Mutations in a nanobody against a DUF4873 domain-containing protein from Nocardia

The site on this Nocardia DUF4873 domain-containing protein places acidic side chains beside hydrophobic ones, on strands bordered by loops. A binder must cover the nonpolar surface without stranding charges or backbone groups that would otherwise bond to water. All structures and binding effects described here come from computation rather than measurement.

Target sequence: MRRHGRPKPHHFDITVAADRHPDHDYTGPAVLDLPGAEYSVLATLTGHLDPIDGRYHWYGRLDPTETTTLPEPTRASAFLVLPGREPAAAHLTERDPWGNLRVTGIGTPPFALEA

Starting nanobody: QVQLVESGGGPVEAGGSLRLSCAASGRTSDIYSMAWFRQAPGKEREFLSVLRLYLGRTSIADSVKGRFTMSRDPAKITVYLQMNGLKPEDTAVYYCAARNYSSSGRYSDESAYDDWGQGTQVTVSS

Co-folded model of the target and the binder:
């Protein structure tokens, strides 16, 4: 993984494992499930227990793979699925100029929480 | 790799029913969804249904909605296609396909699927 020459995601040789980084709870493959289409993404996710509502809030970024262009956010039902784990209901909030999607959810996240 | 094995095809009279099975083996933890397609002689492969294994949710092509249903064995990676009210026009080779987490696109496009079975023949006589 080259750290000093951060390439654009679509030119990146994918060697990313589903590892936790110090600033993120999950970086790795996922599927964004939308009505009518399913998108393979690289997800970078984190979250926190919100002290105001007492619920876990999770969020992050979904990057396209080299073969995929991600859609514009919709209000349609969305799920984010990590390999071997239960789906999590997700909300897509915006698409950035590089084609990445921002994602949020409340409740059980799609990634494992450390116990 | 994922290996897919279809079974349950054969001859059936018009109006009859048939249940196809597809058993997946190998790296089945990589499978996101499984689908049924069919190909009649001289025609392109036609999408029939897809099941998202983790959600249990299906989508079915309009051409067979109400007659075909898709399901899975909750204990293993095996999917079924229940076909009722069969017509001679349903005569085709039926294929099982699997999509892993690296594929994208519409679930009705055959290019979205990484692994394919060899197919099972269904022949509906009038």
């Amino acid at each position: 993984m080259r750290r000093h020459g951060r390439p654009k995601p679509h030119h990146f040789d994918i060697t990313v494992a589903a590892d936790r980084h110090p600033d993120h709870d999950y970086t790795g493959p996922a599927v964004l499930d939308l009505p009518g289409a399913e998108y393979s993404v690289l997800a970078t996710l984190t979250g926190h227990l919100d002290p105001i509502d007492g619920r876990y809030h999770w969020y992050g970024r979904l990057d396209p793979t080299e073969t995929t262009t991600l859609p514009e956010p919709t209000r349609a039902s969305a799920f984010l699925v990590l390999p071997g784990r239960e789906p999590a209901a997700a909300h897509l909030t915006e698409r950035d100029p590089w084609g990445n999607l921002r994602v949020t959810g409340i409740g059980t996240p799609p990634f494992a929480l450390e116990a | 790799q994922v290996q897919l094995v279809e079974s349950g095809g054969g001859p059936v009279e018009a109006g009859g029913s048939l249940r196809l099975s597809c058993a997946a083996s190998g790296r089945t933890s990589d499978i996101y969804s499984m689908a049924w397609f069919r190909q009649a002689p001289g025609k392109e492969r036609e999408f029939l249904s897809v099941l998202r294994l983790y959600l249990g949710r299906t989508s079915i092509a309009d051409s067979v909605k109400g007659r075909f249903t898709m399901s899975r064995d909750p204990a293993k990676i095996t999917v079924y296609l229940q076909m009722n009210g069969l017509k001679p026009e349903d005569t085709a080779v039926y294929y099982c396909a699997a999509r892993n987490y690296s594929s994208s696109g519409r679930y009705s496009d055959e290019s979205a699927y990484d692994d394919w079975g060899q197919g099972t023949q269904v022949t509906v006589s009038s």

Residues are numbered sequentially along each chain, not by an antibody scheme. Each step mutates the baseline, the best binder so far, and is compared with it.

Step 1 is Y32G/S104R. In the binder's CDR1, Tyr32 packs on target Val31, Glu38 and Val81 and hydrogen-bonds to Asp33. In CDR3, Ser104 hydrogen-bonds to target Thr68 and the Ser40 backbone. With these mutations, the target is predicted to find the binder a looser partner. No reliable pose emerges. Removing a ring and crowding a small polar position could each contribute.

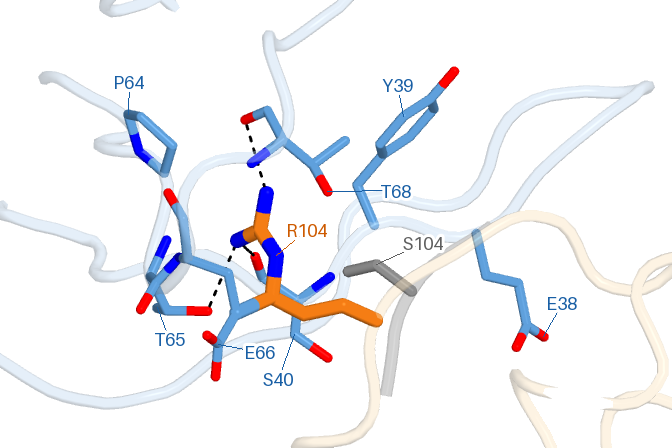
S104R near target Tyr39, Ser40 and Thr68, with the old side chain gray, the new one orange and target residues blue. Here and below, any dashes link polar atoms that lie close in one sampled model; the description keeps to bonds found in a majority of the models.

Step 2, S102L, replaces a CDR3 serine whose backbone hydrogen-bonds to target Ser40. Against the baseline, predicted binding is about equivalent. Leucine packs on Ser40 and the pose shifts. Binder Ser33 and Ser104 gain contacts with target Glu38 and Tyr39, while binder Arg57 and Tyr101 lose some, so the changes probably cancel.

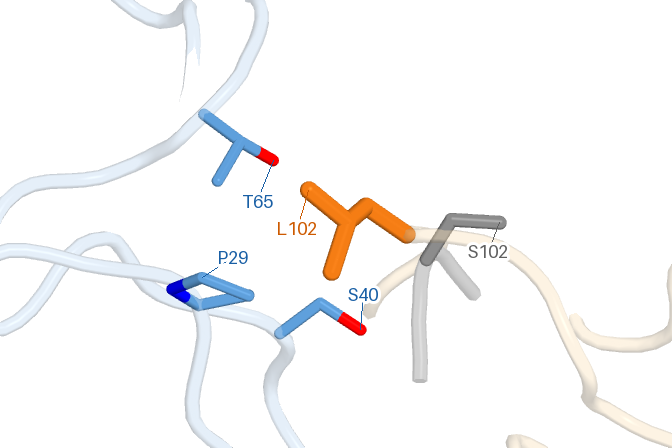
S102L with target Pro29, Ser40 and Thr65.

Step 3, S102D, puts a carboxylate on the same residue beside target Ser40. This sequence is predicted to bind the target more loosely. It has no dependable pose, but negative charge may be unwelcome here, near an acidic surface.

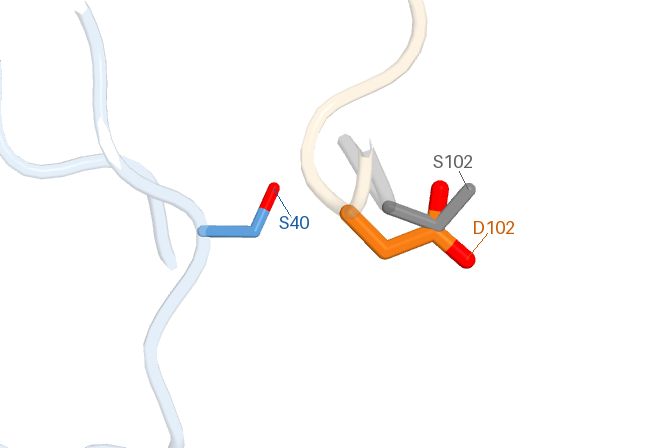
S102D beside target Ser40, with the variant laid onto the earlier pose.

Step 4 is R57N/R99T. Binder Arg57, in CDR2, forms a salt bridge with target Asp33, and Arg99, in CDR3, bridges to Glu38 and bonds to its backbone. Carrying both mutations, the binder is expected to bind worse than the baseline. Its placement is uncertain. Short neutral side chains cannot replace those ion pairs, though neither mutation can be blamed individually.

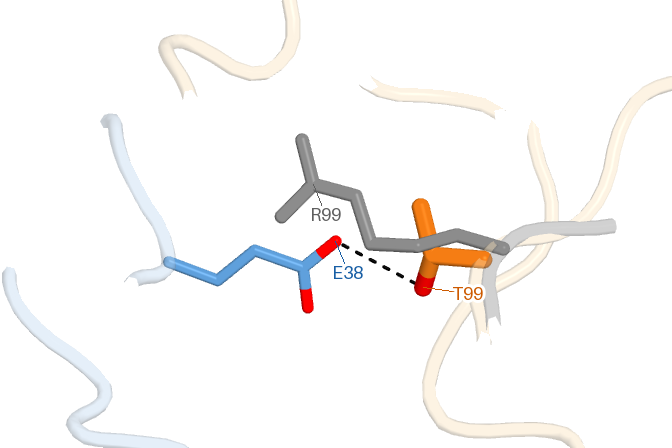
R99T beside target Glu38.

Step 5, Y32F, removes the hydroxyl from the ring that lies on target Val31, Glu38 and Val81 and bonds to Asp33. The variant's computed affinity is higher than the baseline's. Phe32 keeps both valine contacts. Binder Ser33 gains a hydrogen bond to target Glu38 and Ser104 packs on Tyr39, although the bridges from binder Arg52 to Glu38 and Arg57 to Asp33 lapse. A wholly nonpolar ring plausibly suits the valines, with no hydroxyl to strip of water. Y32F is carried forward.

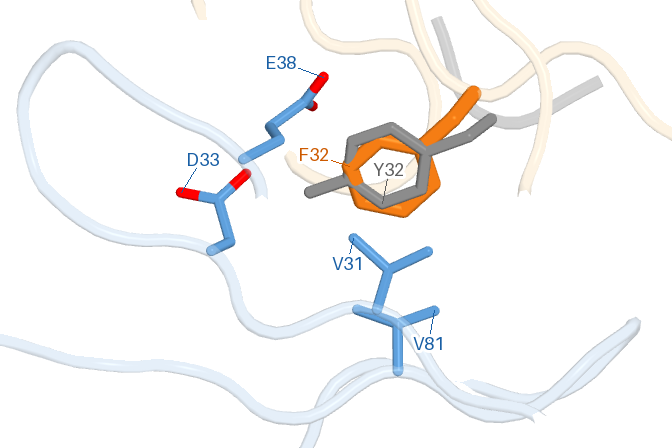
Y32F with target Val31, Asp33, Glu38 and Val81.

Step 6, Y107K, replaces a CDR3 tyrosine that packs along target Gly36, Ala37 and Glu38 and hydrogen-bonds to Asp33 and the Gly36 and Ala37 backbone. The variant gives a large predicted loss of affinity. Lysine might seem suited to the nearby acids, but no credible pose forms, and the contacts leave the loss unexplained.

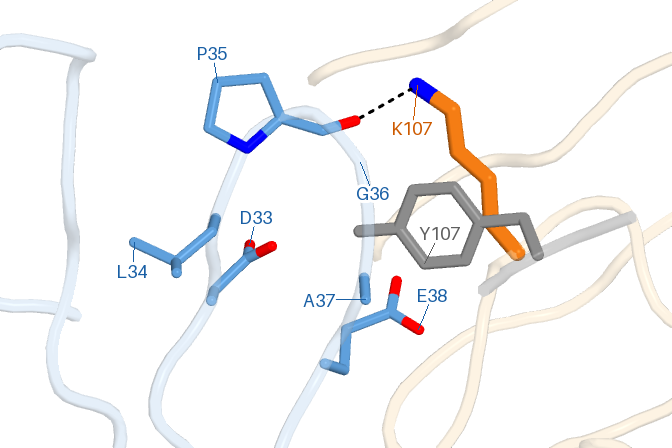
Y107K beside target Asp33 through Glu38.

Step 7 is Y101N/S104H/R106Y, all in CDR3. Tyr101 packs on target Ala30, Val31 and Pro83, Ser104 sits against Tyr39, Ser40 and Thr68, and Arg106 grazes Gly36 and Ala37. If these mutations are introduced, the target is expected to find a much looser partner. The complex cannot be placed reliably. Lost hydrophobic cover at 101 and added bulk at 104 are both plausible causes.

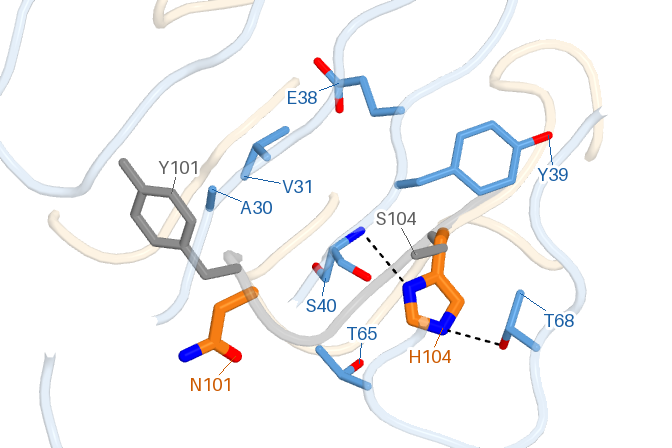
S104H and Y101N with target Ala30, Val31, Tyr39, Ser40 and Thr68.

Step 8, S103Y, enlarges a CDR3 serine whose backbone bonds to target Ser40. Relative to the baseline, modelled binding is weaker. The tyrosine only brushes Glu38 and Ser40. Binder Arg57 gains target Phe79, but Phe32 leaves Val81, suggesting that the ring disturbs the fit while adding little packing itself.

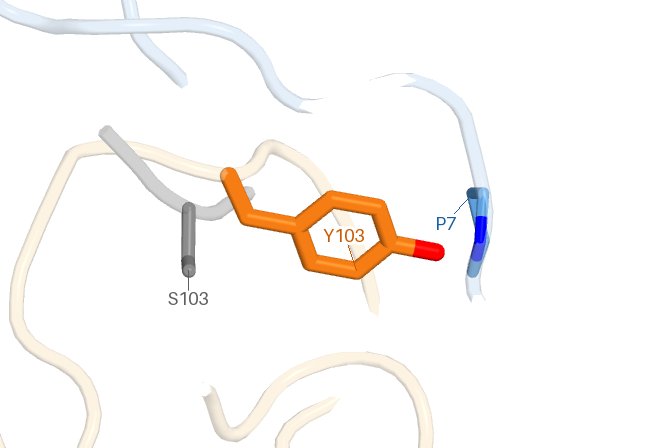
S103Y with target Pro7, the old binder laid onto the new pose.

Step 9, Y107R, returns to the tyrosine contacting target Asp33 and Gly36 through Glu38. The sequence is predicted to bind with about unchanged tightness. Arginine keeps the packing, bridges to Asp33 and Glu38, and bonds to the Leu34, Gly36 and Ala37 backbone, while binder Ser104 loses its bond to Thr68. The new ion pairs may merely repay their desolvation cost. Given the lysine result, charge alone does not explain this position. The baseline keeps tyrosine.

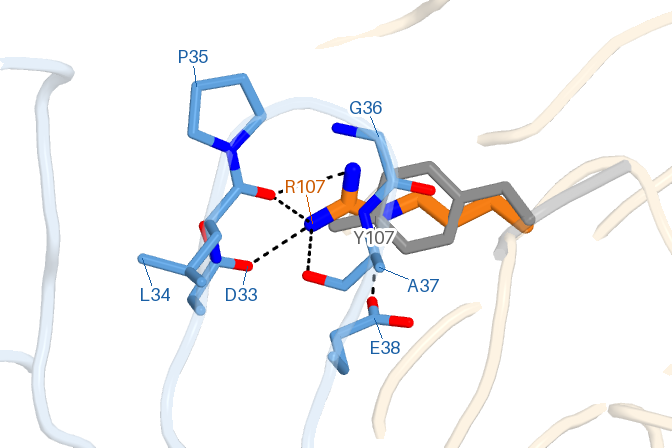
Y107R beside target Asp33 through Glu38.

Step 10 is S102Q/S104T. Binder Ser102 now lightly touches target Ser40, while Ser104 packs on Tyr39 and Thr68 and bonds to Thr68 and the Ser40 backbone. Carrying this pair, the binder is predicted to bind worse than the baseline. No trustworthy pose results. Since 102 tolerates leucine, threonine's extra methyl at 104 is a reasonable but unproven suspect.

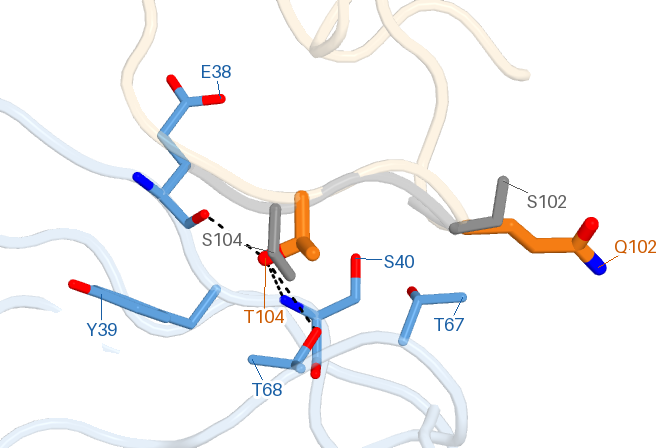
S104T and S102Q with target Tyr39, Ser40 and Thr68.

Step 11, R52N/R99Y, replaces the binder arginines paired with target Asp33 (Arg52, CDR2) and Glu38 (Arg99). The variant's predicted affinity is far lower than the baseline's. It lacks a well-defined pose. As in step 4, removing arginines probably leaves the target's carboxylates poorly compensated.

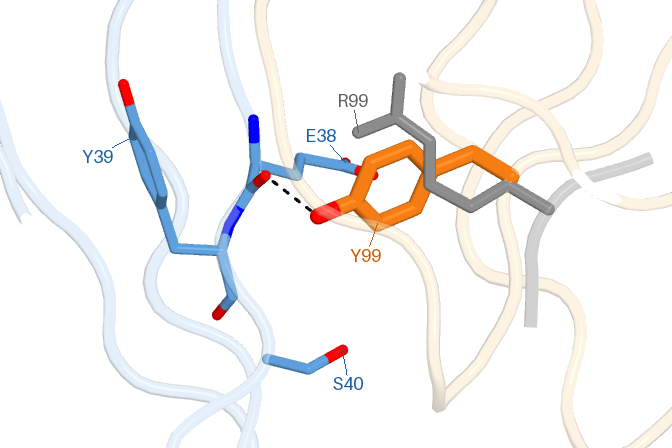
R99Y with target Glu38, Tyr39 and Ser40.

Step 12 is Y101W/Y107D. Binder Tyr101 covers target Ala30, Val31 and Pro83, and Tyr107 contacts Asp33 and Gly36 through Glu38. The variant gives a large predicted gain of affinity. Trp101 extends the packing to Val81 and Leu82. Asp107 retains its packing and backbone bond with Gly36 but sits near the like-charged Glu38. Binder Arg52 regains its bridge to Glu38, and Ser103 loses its bond to Ser40. The indole's broader nonpolar cover is an appealing explanation, but neither mutation is tested alone. Both enter the baseline.

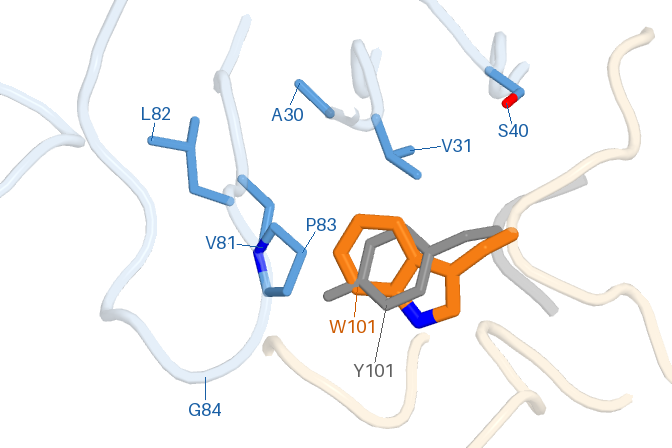
Y101W with target Ala30, Val31, Val81, Leu82 and Pro83.

Step 13 is F32Y/Y54R. Binder Phe32 rests on target Val31, Glu38 and Val81. Tyr54, in CDR2, bonds to Asp33 and Glu38 and packs on Asp33, Val81 and Pro87. With these mutations, the target is predicted to find a far looser partner. The pose is unresolved. Restoring the hydroxyl reverses step 5, and arginine may fit poorly near target Arg85, but their shares are unknown.

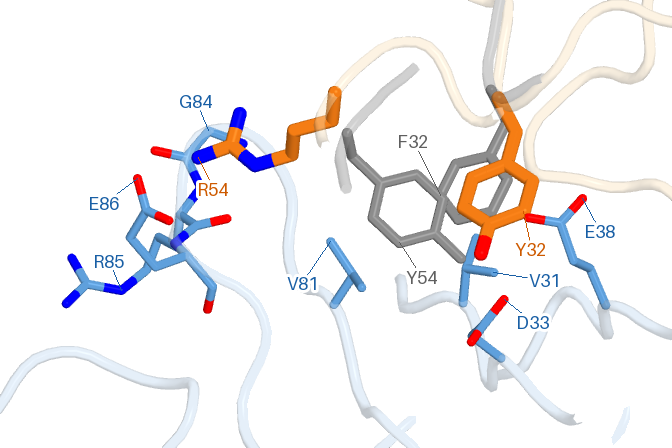
Y54R and F32Y with target Val31, Asp33, Glu38, Val81 and Arg85, the variant laid onto the earlier pose.

Step 14 is R27Y/Y54Q/S102R. Binder Arg27, in CDR1, has no persistent target contact, Tyr54 spans target Asp33, Glu38, Val81 and Pro87, and Ser102 skims Ser40. Against the baseline, predicted binding is stronger. Gln54 packs on target His10, His11 and Pro87 and bonds to the Arg85 backbone, while Tyr27 and Arg102 touch little or nothing. The target's N-terminal loop joins the interface: the backbones of binder Ser29 and Ile31 bond to Asp13 and His10, and Phe32 packs on Phe12. Binder Trp101 leaves target Ala30, Val31 and Val81. Engaging this loop may explain the gain, though no single mutation can be credited. All three are retained.

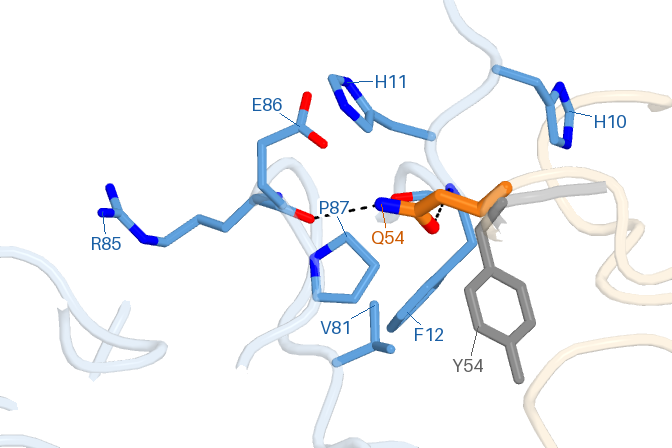
Y54Q with target His10, His11, Arg85 and Pro87, the old binder laid onto the new pose.

Step 15 is R102S/R106E/D107T. Binder Arg102 grazes target Ser40, Arg106 grazes Gly36 and Ala37, and Asp107 holds Gly36 near Glu38. This sequence is predicted to bind much more loosely. Ser102 and Glu106 remain marginal, and Thr107 adds packing on Ala37 and Glu38. Binder Arg52 and Arg57 gain contacts, but CDR1 loses target His10, Phe12 and Asp13. That loss, and reduced positive charge facing an acidic site, may outweigh the local gains.

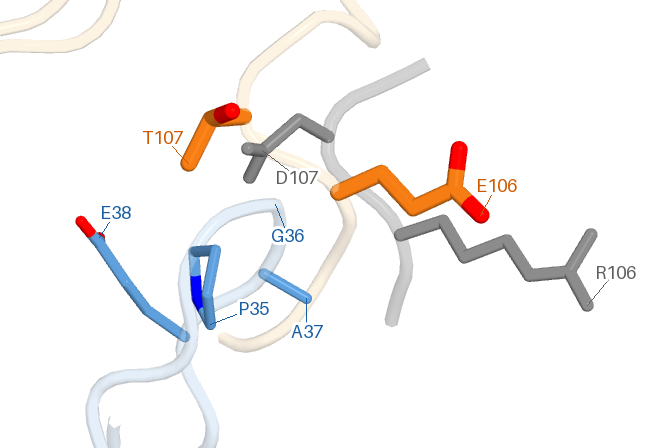
D107T and R106E with target Pro35, Gly36, Ala37 and Glu38.

Step 16 is Q54R/W101L/D107Y. Binder Gln54 contacts target His10, His11, Arg85 and Pro87, Trp101 now covers Phe12, Ile14 and Pro29, and Asp107 holds Gly36. Carrying these mutations, the binder is expected to bind far worse than the baseline. The pose shifts. Arg54 packs on Val81 and Pro87, Leu101 keeps only Pro29 as a packing partner, and Tyr107 recovers its earlier contacts. Binder Arg99 and Ser103 gain bonds to target Ser40, but CDR1 again releases the N-terminal loop, which probably costs more.

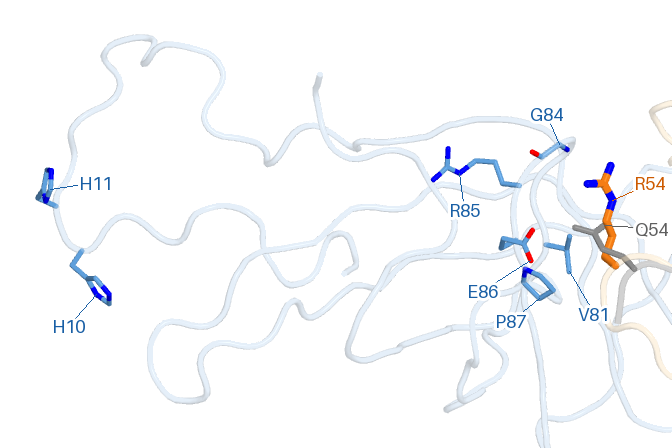
Q54R with target His10, His11, Val81, Arg85 and Pro87.

The best design is that of step 14, carrying R27Y/Y32F/Y54Q/Y101W/S102R/Y107D. It is predicted to bind far better than the starting nanobody, with moderate confidence in the modelled interface.

Final sequence: QVQLVESGGGPVEAGGSLRLSCAASGYTSDIFSMAWFRQAPGKEREFLSVLRLQLGRTSIADSVKGRFTMSRDPAKITVYLQMNGLKPEDTAVYYCAARNWRSSGRDSDESAYDDWGQGTQVTVSS

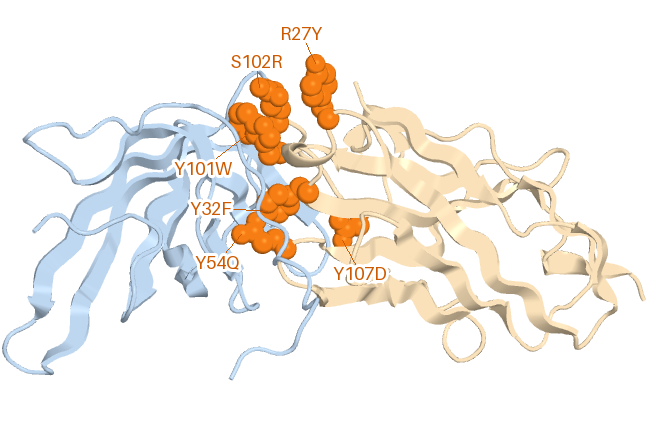
The final complex, with the target pale blue, the binder pale orange and side chains that differ from the start as orange spheres.

For this target, the predictions favor a nonpolar ring at binder position 32 against target Val31 and Val81, the only gain isolated to one mutation. With less certainty, they favor a large aromatic at 101, arginines at 52, 57 and 99 facing target Asp33 and Glu38, and small serines at 103 and 104 beside target Ser40. Glutamine at 54 accompanies engagement of the target's His10 to Ile14 loop, whose release coincides with large predicted losses. Position 107 keeps a backbone bond to target Gly36 with several side chains, without a simple charge rule. The predictions disfavor lysine at 107, aspartate at 102 and tyrosine at 103, as well as combinations that remove the acid-facing arginines, shrink 101, enlarge 104 or place arginine at 54.